Side-chain edits in a nanobody against Drosophila cyclin A

The target is the cyclin N-terminal domain of G2/mitotic-specific cyclin-A from Drosophila melanogaster.

Target sequence: DILEYFRESEKKHRPKPLYMRRQKDISHNMRSILIDWLVEVSEEYKLDTETLYLSVFYLDRFLSQMAVVRSKLQLVGTAAMYIAAKYEEIYPPEVGEFVFLTDDSYTKAQVLRMEQVILKILSFDLC

Starting nanobody (numbered sequentially along the chain): DVQLVESGGGLVQPGGSLRLSCAASGFTFGVRYMGWFRQAPGKEREFIGAITGGGGRPFYAISEKGRFTISRDNSKNTLYLQMNSLRPEDTAVYYCAKISGIFFYSESDYDYWGQGTLVTVSS

Computed backbone of the complex, before any changes:
Amino acid sequence: DILEYFRESEKKHRPKPLYMRRQKDISHNMRSILIDWLVEVSEEYKLDTETLYLSVFYLDRFLSQMAVVRSKLQLVGTAAMYIAAKYEEIYPPEVGEFVFLTDDSYTKAQVLRMEQVILKILSFDLC
Amino acid sequence: DVQLVESGGGLVQPGGSLRLSCAASGFTFGVRYMGWFRQAPGKEREFIGAITGGGGRPFYAISEKGRFTISRDNSKNTLYLQMNSLRPEDTAVYYCAKISGIFFYSESDYDYWGQGTLVTVSS
């Protein structure tokens, strides 16, 4: 239901976004797959619905500013959710817990470094 | 060491059914997306479908047309492919494969492959 709402909202209200035309290595379908994975993570760690929404918001803001290769798209999503969880959760998962759900596709250092990049982009874009 | 061992292949008549299994070890099976491919003689390896980790949500290639069902049992570290209404063109070696990330349509998205199990559909 929250999953279905998010997917339906994405389909119905998604303008053909300019950032997707600028993205050469990723597609709308890949973004959808990533969001489906973030939903699974949020269910696994019982994260608030707002954490999931913020994760997708941060992801989309980042993608509007930065071209991303497909091998890094899940890293961006992971770091975005880590940021969102720290903002919204009383007991946010540690970075290692997010790394675990990627089956170590990325290191803690990679997630923390991506967090810094995302925060810089969000800070610049907000002002 | 990652190991993927397919079983359940064999000779079956047209219209028949088979259930393939893939026993997995050497990684955290329950968080990992998994896929099924097949390779008919003289053909390129063809994507059949994939399945997500804990939620177990399958995705299928359009070409399979609803005859195949992918499932998993995370308590047994086992991936399944149920094949119904089999046809001679389904004759192939069937492979299970481990996805390295979350994308699953290209062979390059997979880092480990089983040895394969032969399915022969013939009168």

All structures and binding outcomes here are predictions drawn from modelled interfaces, not measurements.

The first design makes the edit R57T in CDR2, where binder R57 forms a salt bridge with target D36 but also lies near the like-charged target R7. Predicted binding is weaker. The complex cannot be modelled with confidence, so the cause is uncertain, but the salt bridge may be worth more than the repulsion costs. The starting nanobody remains the baseline.

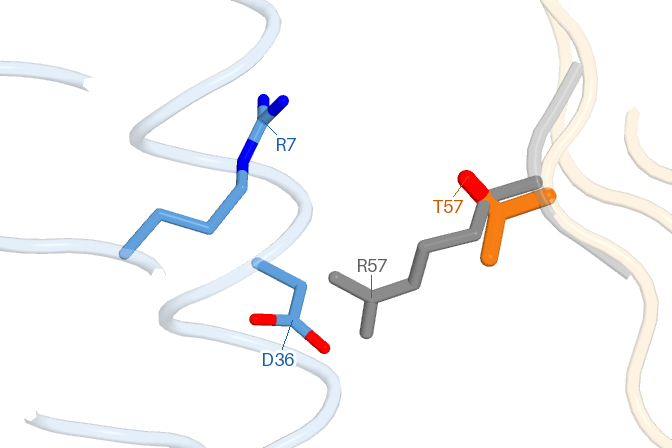
R57T beside target R7 and D36, with the old side chain in gray, the new one in orange and target residues in blue. Only one of the repeated predictions is pictured each time, with dashes for its possible hydrogen bonds; the discussion ignores those that don't recur across predictions.

Y33W changes a CDR1 tyrosine that rests against target W37. The modelled interface improves, and the edit joins the baseline. Tryptophan keeps that contact and also reaches target I33 and D36, probably because its larger ring covers more of the helix. Elsewhere, the backbones of binder G54 and G55 gain hydrogen bonds to target E40 and binder K98 pairs with target D103, while binder R32 loses its bond to the backbone of target T102.

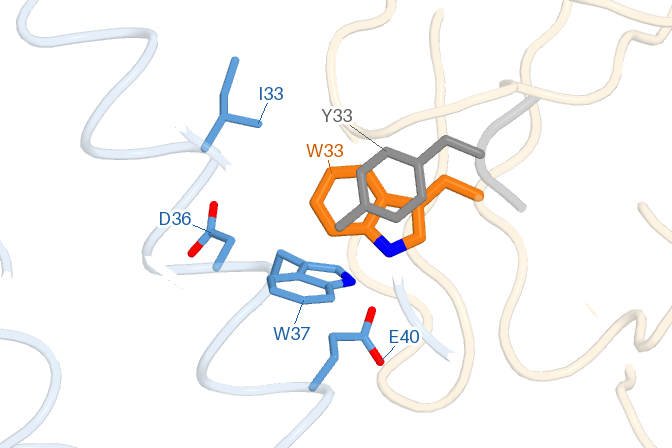
Y33W with target I33, D36, W37 and E40.

G55L adds a side chain to a CDR2 glycine whose backbone hydrogen-bonds to target E40. This design is predicted to bind better and becomes the baseline. Leucine preserves the bond and lies against target E40 and E43. The likely benefit is added packing, since glutamate has a nonpolar stem beneath its charged tip.

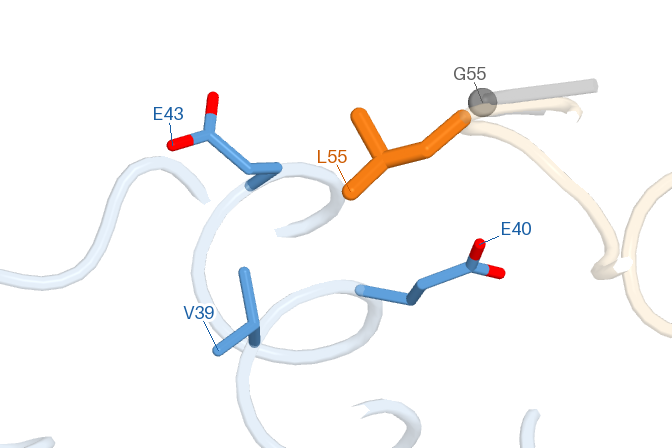
G55L with target V39, E40 and E43.

L55K replaces that leucine, in contact with target E40 and E43, with lysine. Predicted binding is much weaker, so leucine stays. The lysine finds no stable partner, and binder T52 and G54 lose their hydrogen bonds to target E40. Despite its acidic surroundings, this position appears to need nonpolar packing to seat the loop.

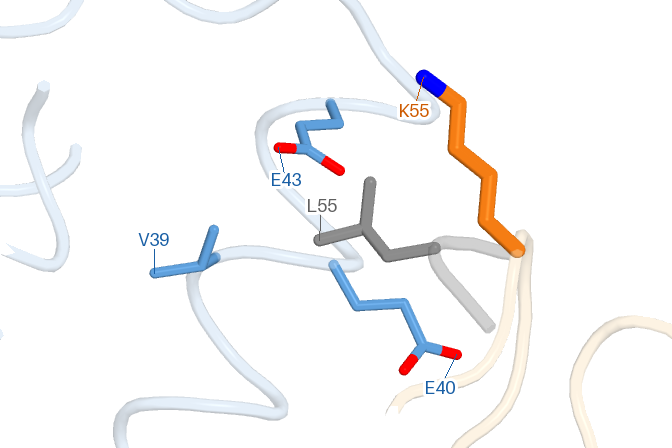
L55K with target V39, E40 and E43.

G54K puts lysine at the preceding position, where glycine bonds to target E40 through its backbone. The modelled interaction gets stronger, and the edit is carried forward. Lysine retains the bond, packs along target E43 and E44, and forms a salt bridge with E44. Binder V31 now touches target E44 too, and binder R32 bonds to the backbones of target F100 and L101. A positive charge probably helps here because, unlike at position 55, it is placed to reach a carboxylate.

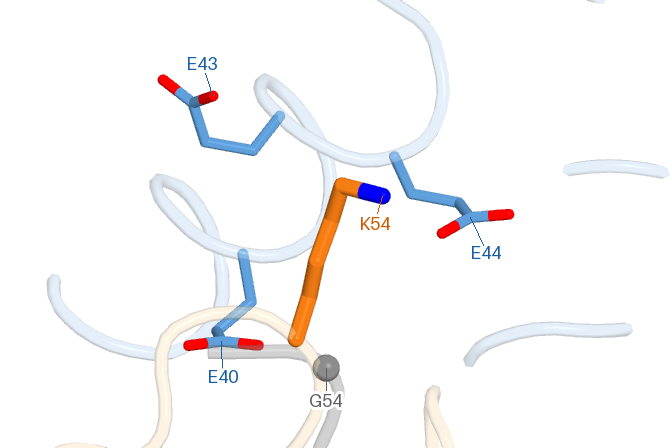
G54K with target E40, E43 and E44.

T28F+R32G+F103V alters CDR1 and CDR3 together. In the baseline, binder T28 touches target F100, binder R32 adds a salt bridge with target D103 to its hydrogen bonds, and binder F103 sits against target M30, I33, R70 and L73. The modelled interface deteriorates sharply, and the edits are dropped. No reliable pose emerges. Lost aromatic packing and lost polar bonds are both plausible causes, but the edits cannot be judged separately.

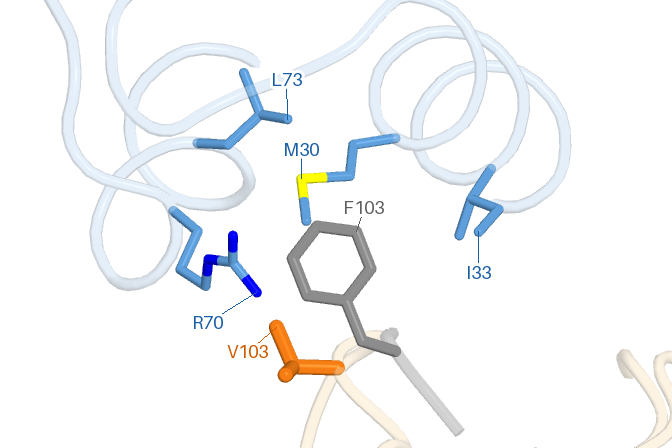
F103V with target M30, I33, R70 and L73.

G101A adds a methyl group to a CDR3 glycine that only grazes target Q74. Predicted binding is greatly reduced, and glycine is kept. Alanine makes the same marginal contact, so local packing does not explain the result. Farther away, binder Y105 gains contacts with target N29 and I33, while binder R32 loses its bonds to the target backbone. The loop may depend on a conformation that glycine adopts more easily.

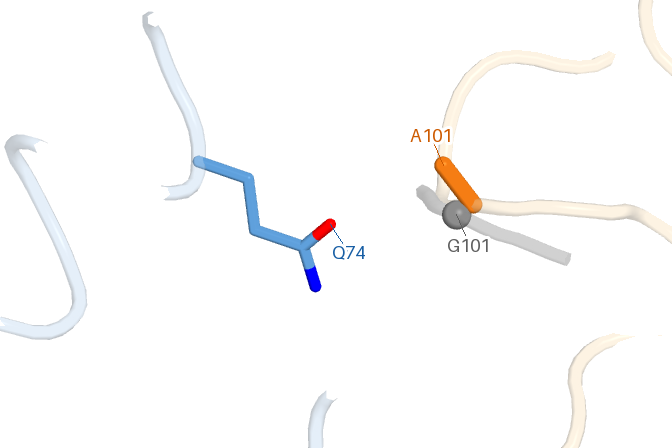
G101A with target Q74.

W33Y restores the original tyrosine where tryptophan now covers target I33, D36, W37 and E40. The design is predicted to bind far worse, leaving the baseline as it is. Tyrosine touches target W37 and hydrogen-bonds to its backbone but gives up the remaining contacts, and binder T28, V31 and R32 also lose interactions. Together with the earlier Y33W result, this suggests that broad ring coverage matters more here than a bond from the hydroxyl.

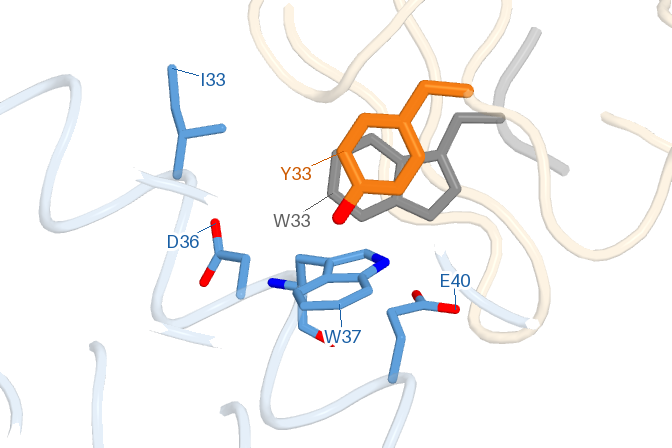
W33Y with target I33, D36, W37 and E40.

K98R exchanges one basic residue for another at a CDR3 position that forms a salt bridge with target D103. The modelled interaction gets much weaker, so lysine is retained. Arginine keeps the bridge, but binder V31 leaves target E44 and binder R32 no longer bonds to target F100 and L101. The bulkier guanidinium group may disturb CDR1, which also engages target D103.

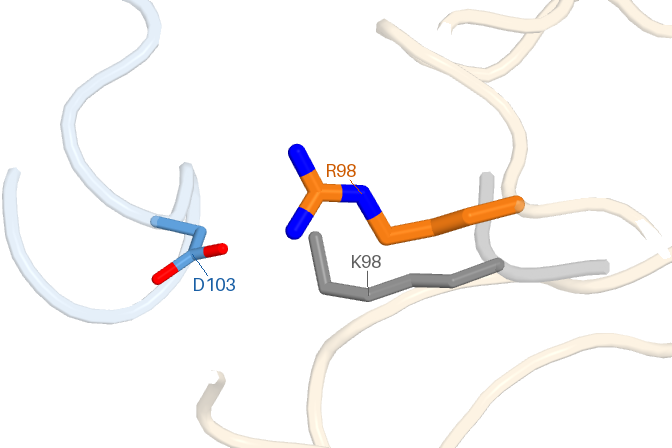
K98R with target D103.

G53F places an aromatic ring on another CDR2 glycine with a backbone bond to target E40. Predicted binding is essentially unchanged, and the edit is not adopted. Phenylalanine keeps the bond and lies against target E40 and E44, while binder V31 trades its contact with target E44 for one with target F100. There seems to be room for the ring, but the rearranged packing brings no clear net gain.

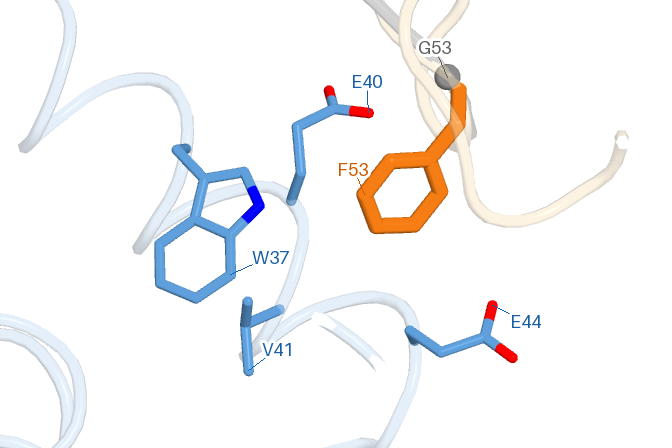
G53F with target W37, E40, V41 and E44.

R32V removes the CDR1 arginine that pairs with target D103 and bonds to the backbones of target F100 and L101. The design is predicted to bind about as well as the baseline, which keeps arginine. Valine still touches target D103 but makes none of those polar interactions. The contacts do not explain this tolerance, although exposed polar bonds may barely repay the cost of displacing water. The result also cautions against blaming earlier declines on the loss of these bonds alone.

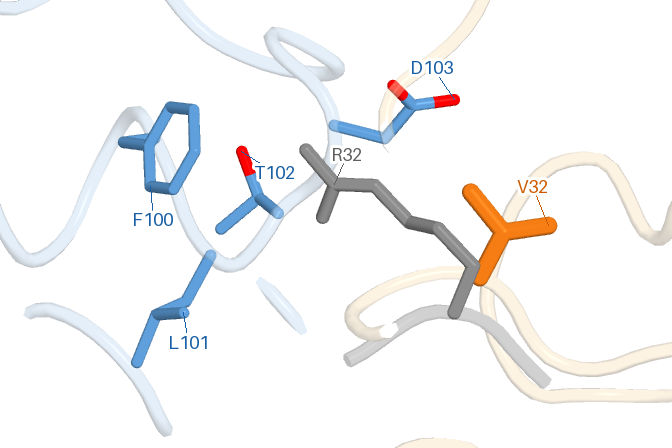
R32V with target F100, L101, T102 and D103.

L55P+K98N+F103L changes the leucine on target E40 and E43, the lysine paired with target D103, and the phenylalanine on target M30, I33, R70 and L73. Predicted binding is far weaker, and the baseline stands. The modelled pose is too uncertain to assign contacts. Proline lacks a backbone NH, asparagine lacks a charge and leucine offers less surface than phenylalanine, so any of the edits could contribute.

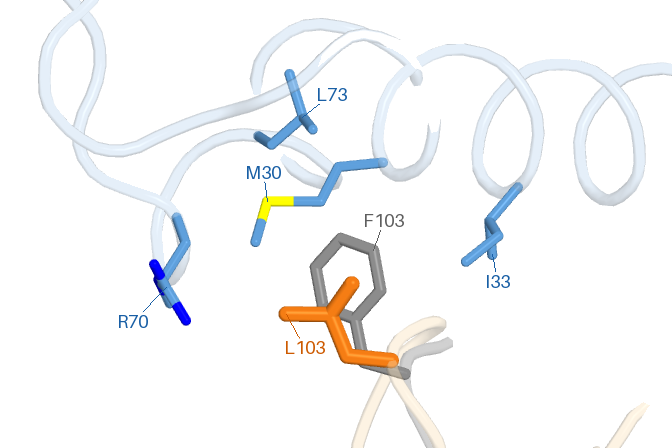
F103L with target M30, I33, R70 and L73.

K54F substitutes phenylalanine for the lysine that bonds to target E40, touches E43 and forms a salt bridge with E44. The modelled interaction holds about level, and lysine stays in the baseline. Phenylalanine keeps the backbone bond and rests against target E40, E44 and L101. This packing probably offsets the lost salt bridge, implying that position 54 benefits from a sizeable side chain whether or not it is charged.

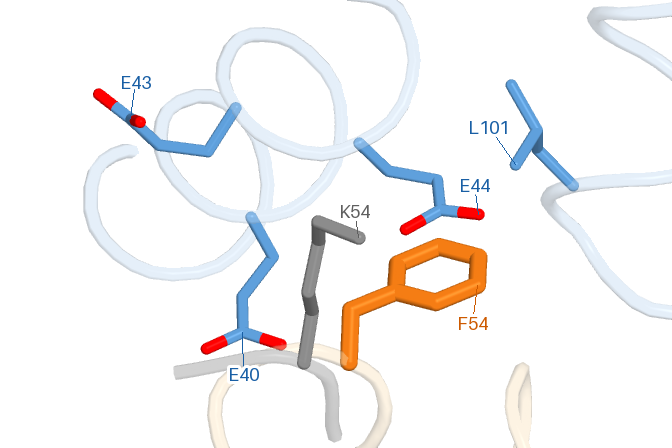
K54F with target E40, E43, E44 and L101.

V31L+G56Q+S100H makes an edit in each CDR. Binder V31 contacts target E44 and L101, binder G56 brushes target E40, and the backbone of binder S100 bonds to target S105. Predicted binding is improved, and all three edits enter the baseline. Binder L31 keeps the valine's contacts and extends to target F100, while binder Q56 remains peripheral. Binder H100 lies against target D103 and bonds to its backbone. Elsewhere, binder W33 gains a hydrogen bond to target E40, and binder L55 shifts from target E43 to V39. The leucine and histidine contacts are plausible sources of the gain, but no edit is tested alone.

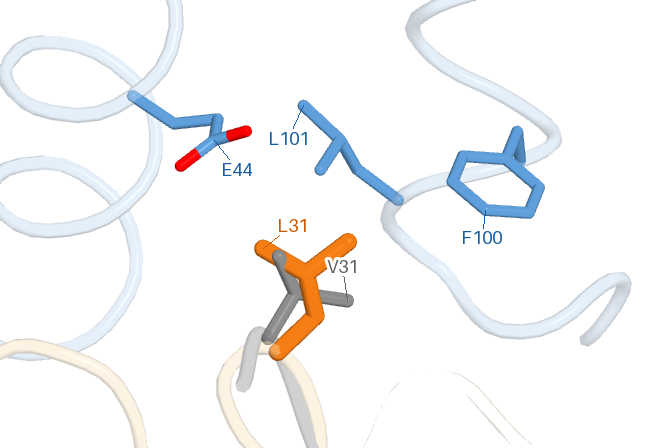
V31L with target E44, F100 and L101.

This design is the best overall. It carries V31L+Y33W+G54K+G55L+G56Q+S100H, has a confidently modelled interface and is predicted to bind far better than the starting nanobody.

Final sequence: DVQLVESGGGLVQPGGSLRLSCAASGFTFGLRWMGWFRQAPGKEREFIGAITGKLQRPFYAISEKGRFTISRDNSKNTLYLQMNSLRPEDTAVYYCAKIHGIFFYSESDYDYWGQGTLVTVSS

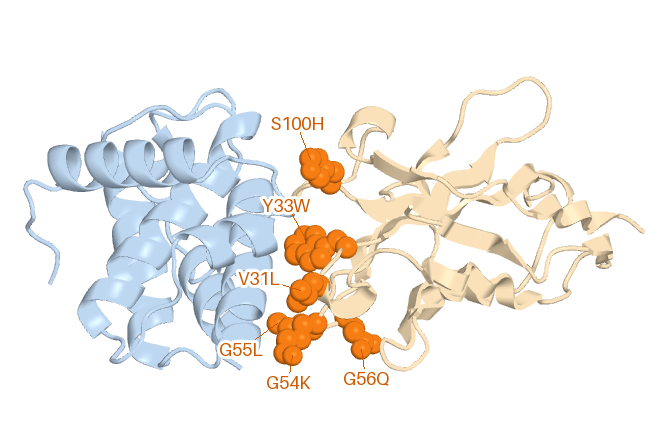
The final complex, with the target in pale blue, the binder in pale orange and side chains that differ from the start as orange spheres.

The predictions favor a binder that packs broadly along the target helix from I33 to E44 and surrounds target E40 with hydrogen bonds from CDR2. On the binder, this means tryptophan at 33, a nonpolar leucine at 55, and at 54 a side chain that reaches target E44, either lysine or phenylalanine. They also favor keeping binder R57 opposite target D36 and binder K98 opposite target D103. The hydrophobic binder residues I102, F103 and F104 together cover a patch including target M30, I33, L34 and W37, although their individual contributions are untested. Binder L31 and H100 are supported only in combination with Q56, and the binder tolerates valine at 32 or phenylalanine at 53 without benefit.

The predictions disfavor tyrosine at binder position 33, lysine at 55, threonine at 57 and both combinations that shrink binder F103. They also argue against the seemingly conservative K98R and G101A, and against adding positive charge merely because the nearby target surface is acidic.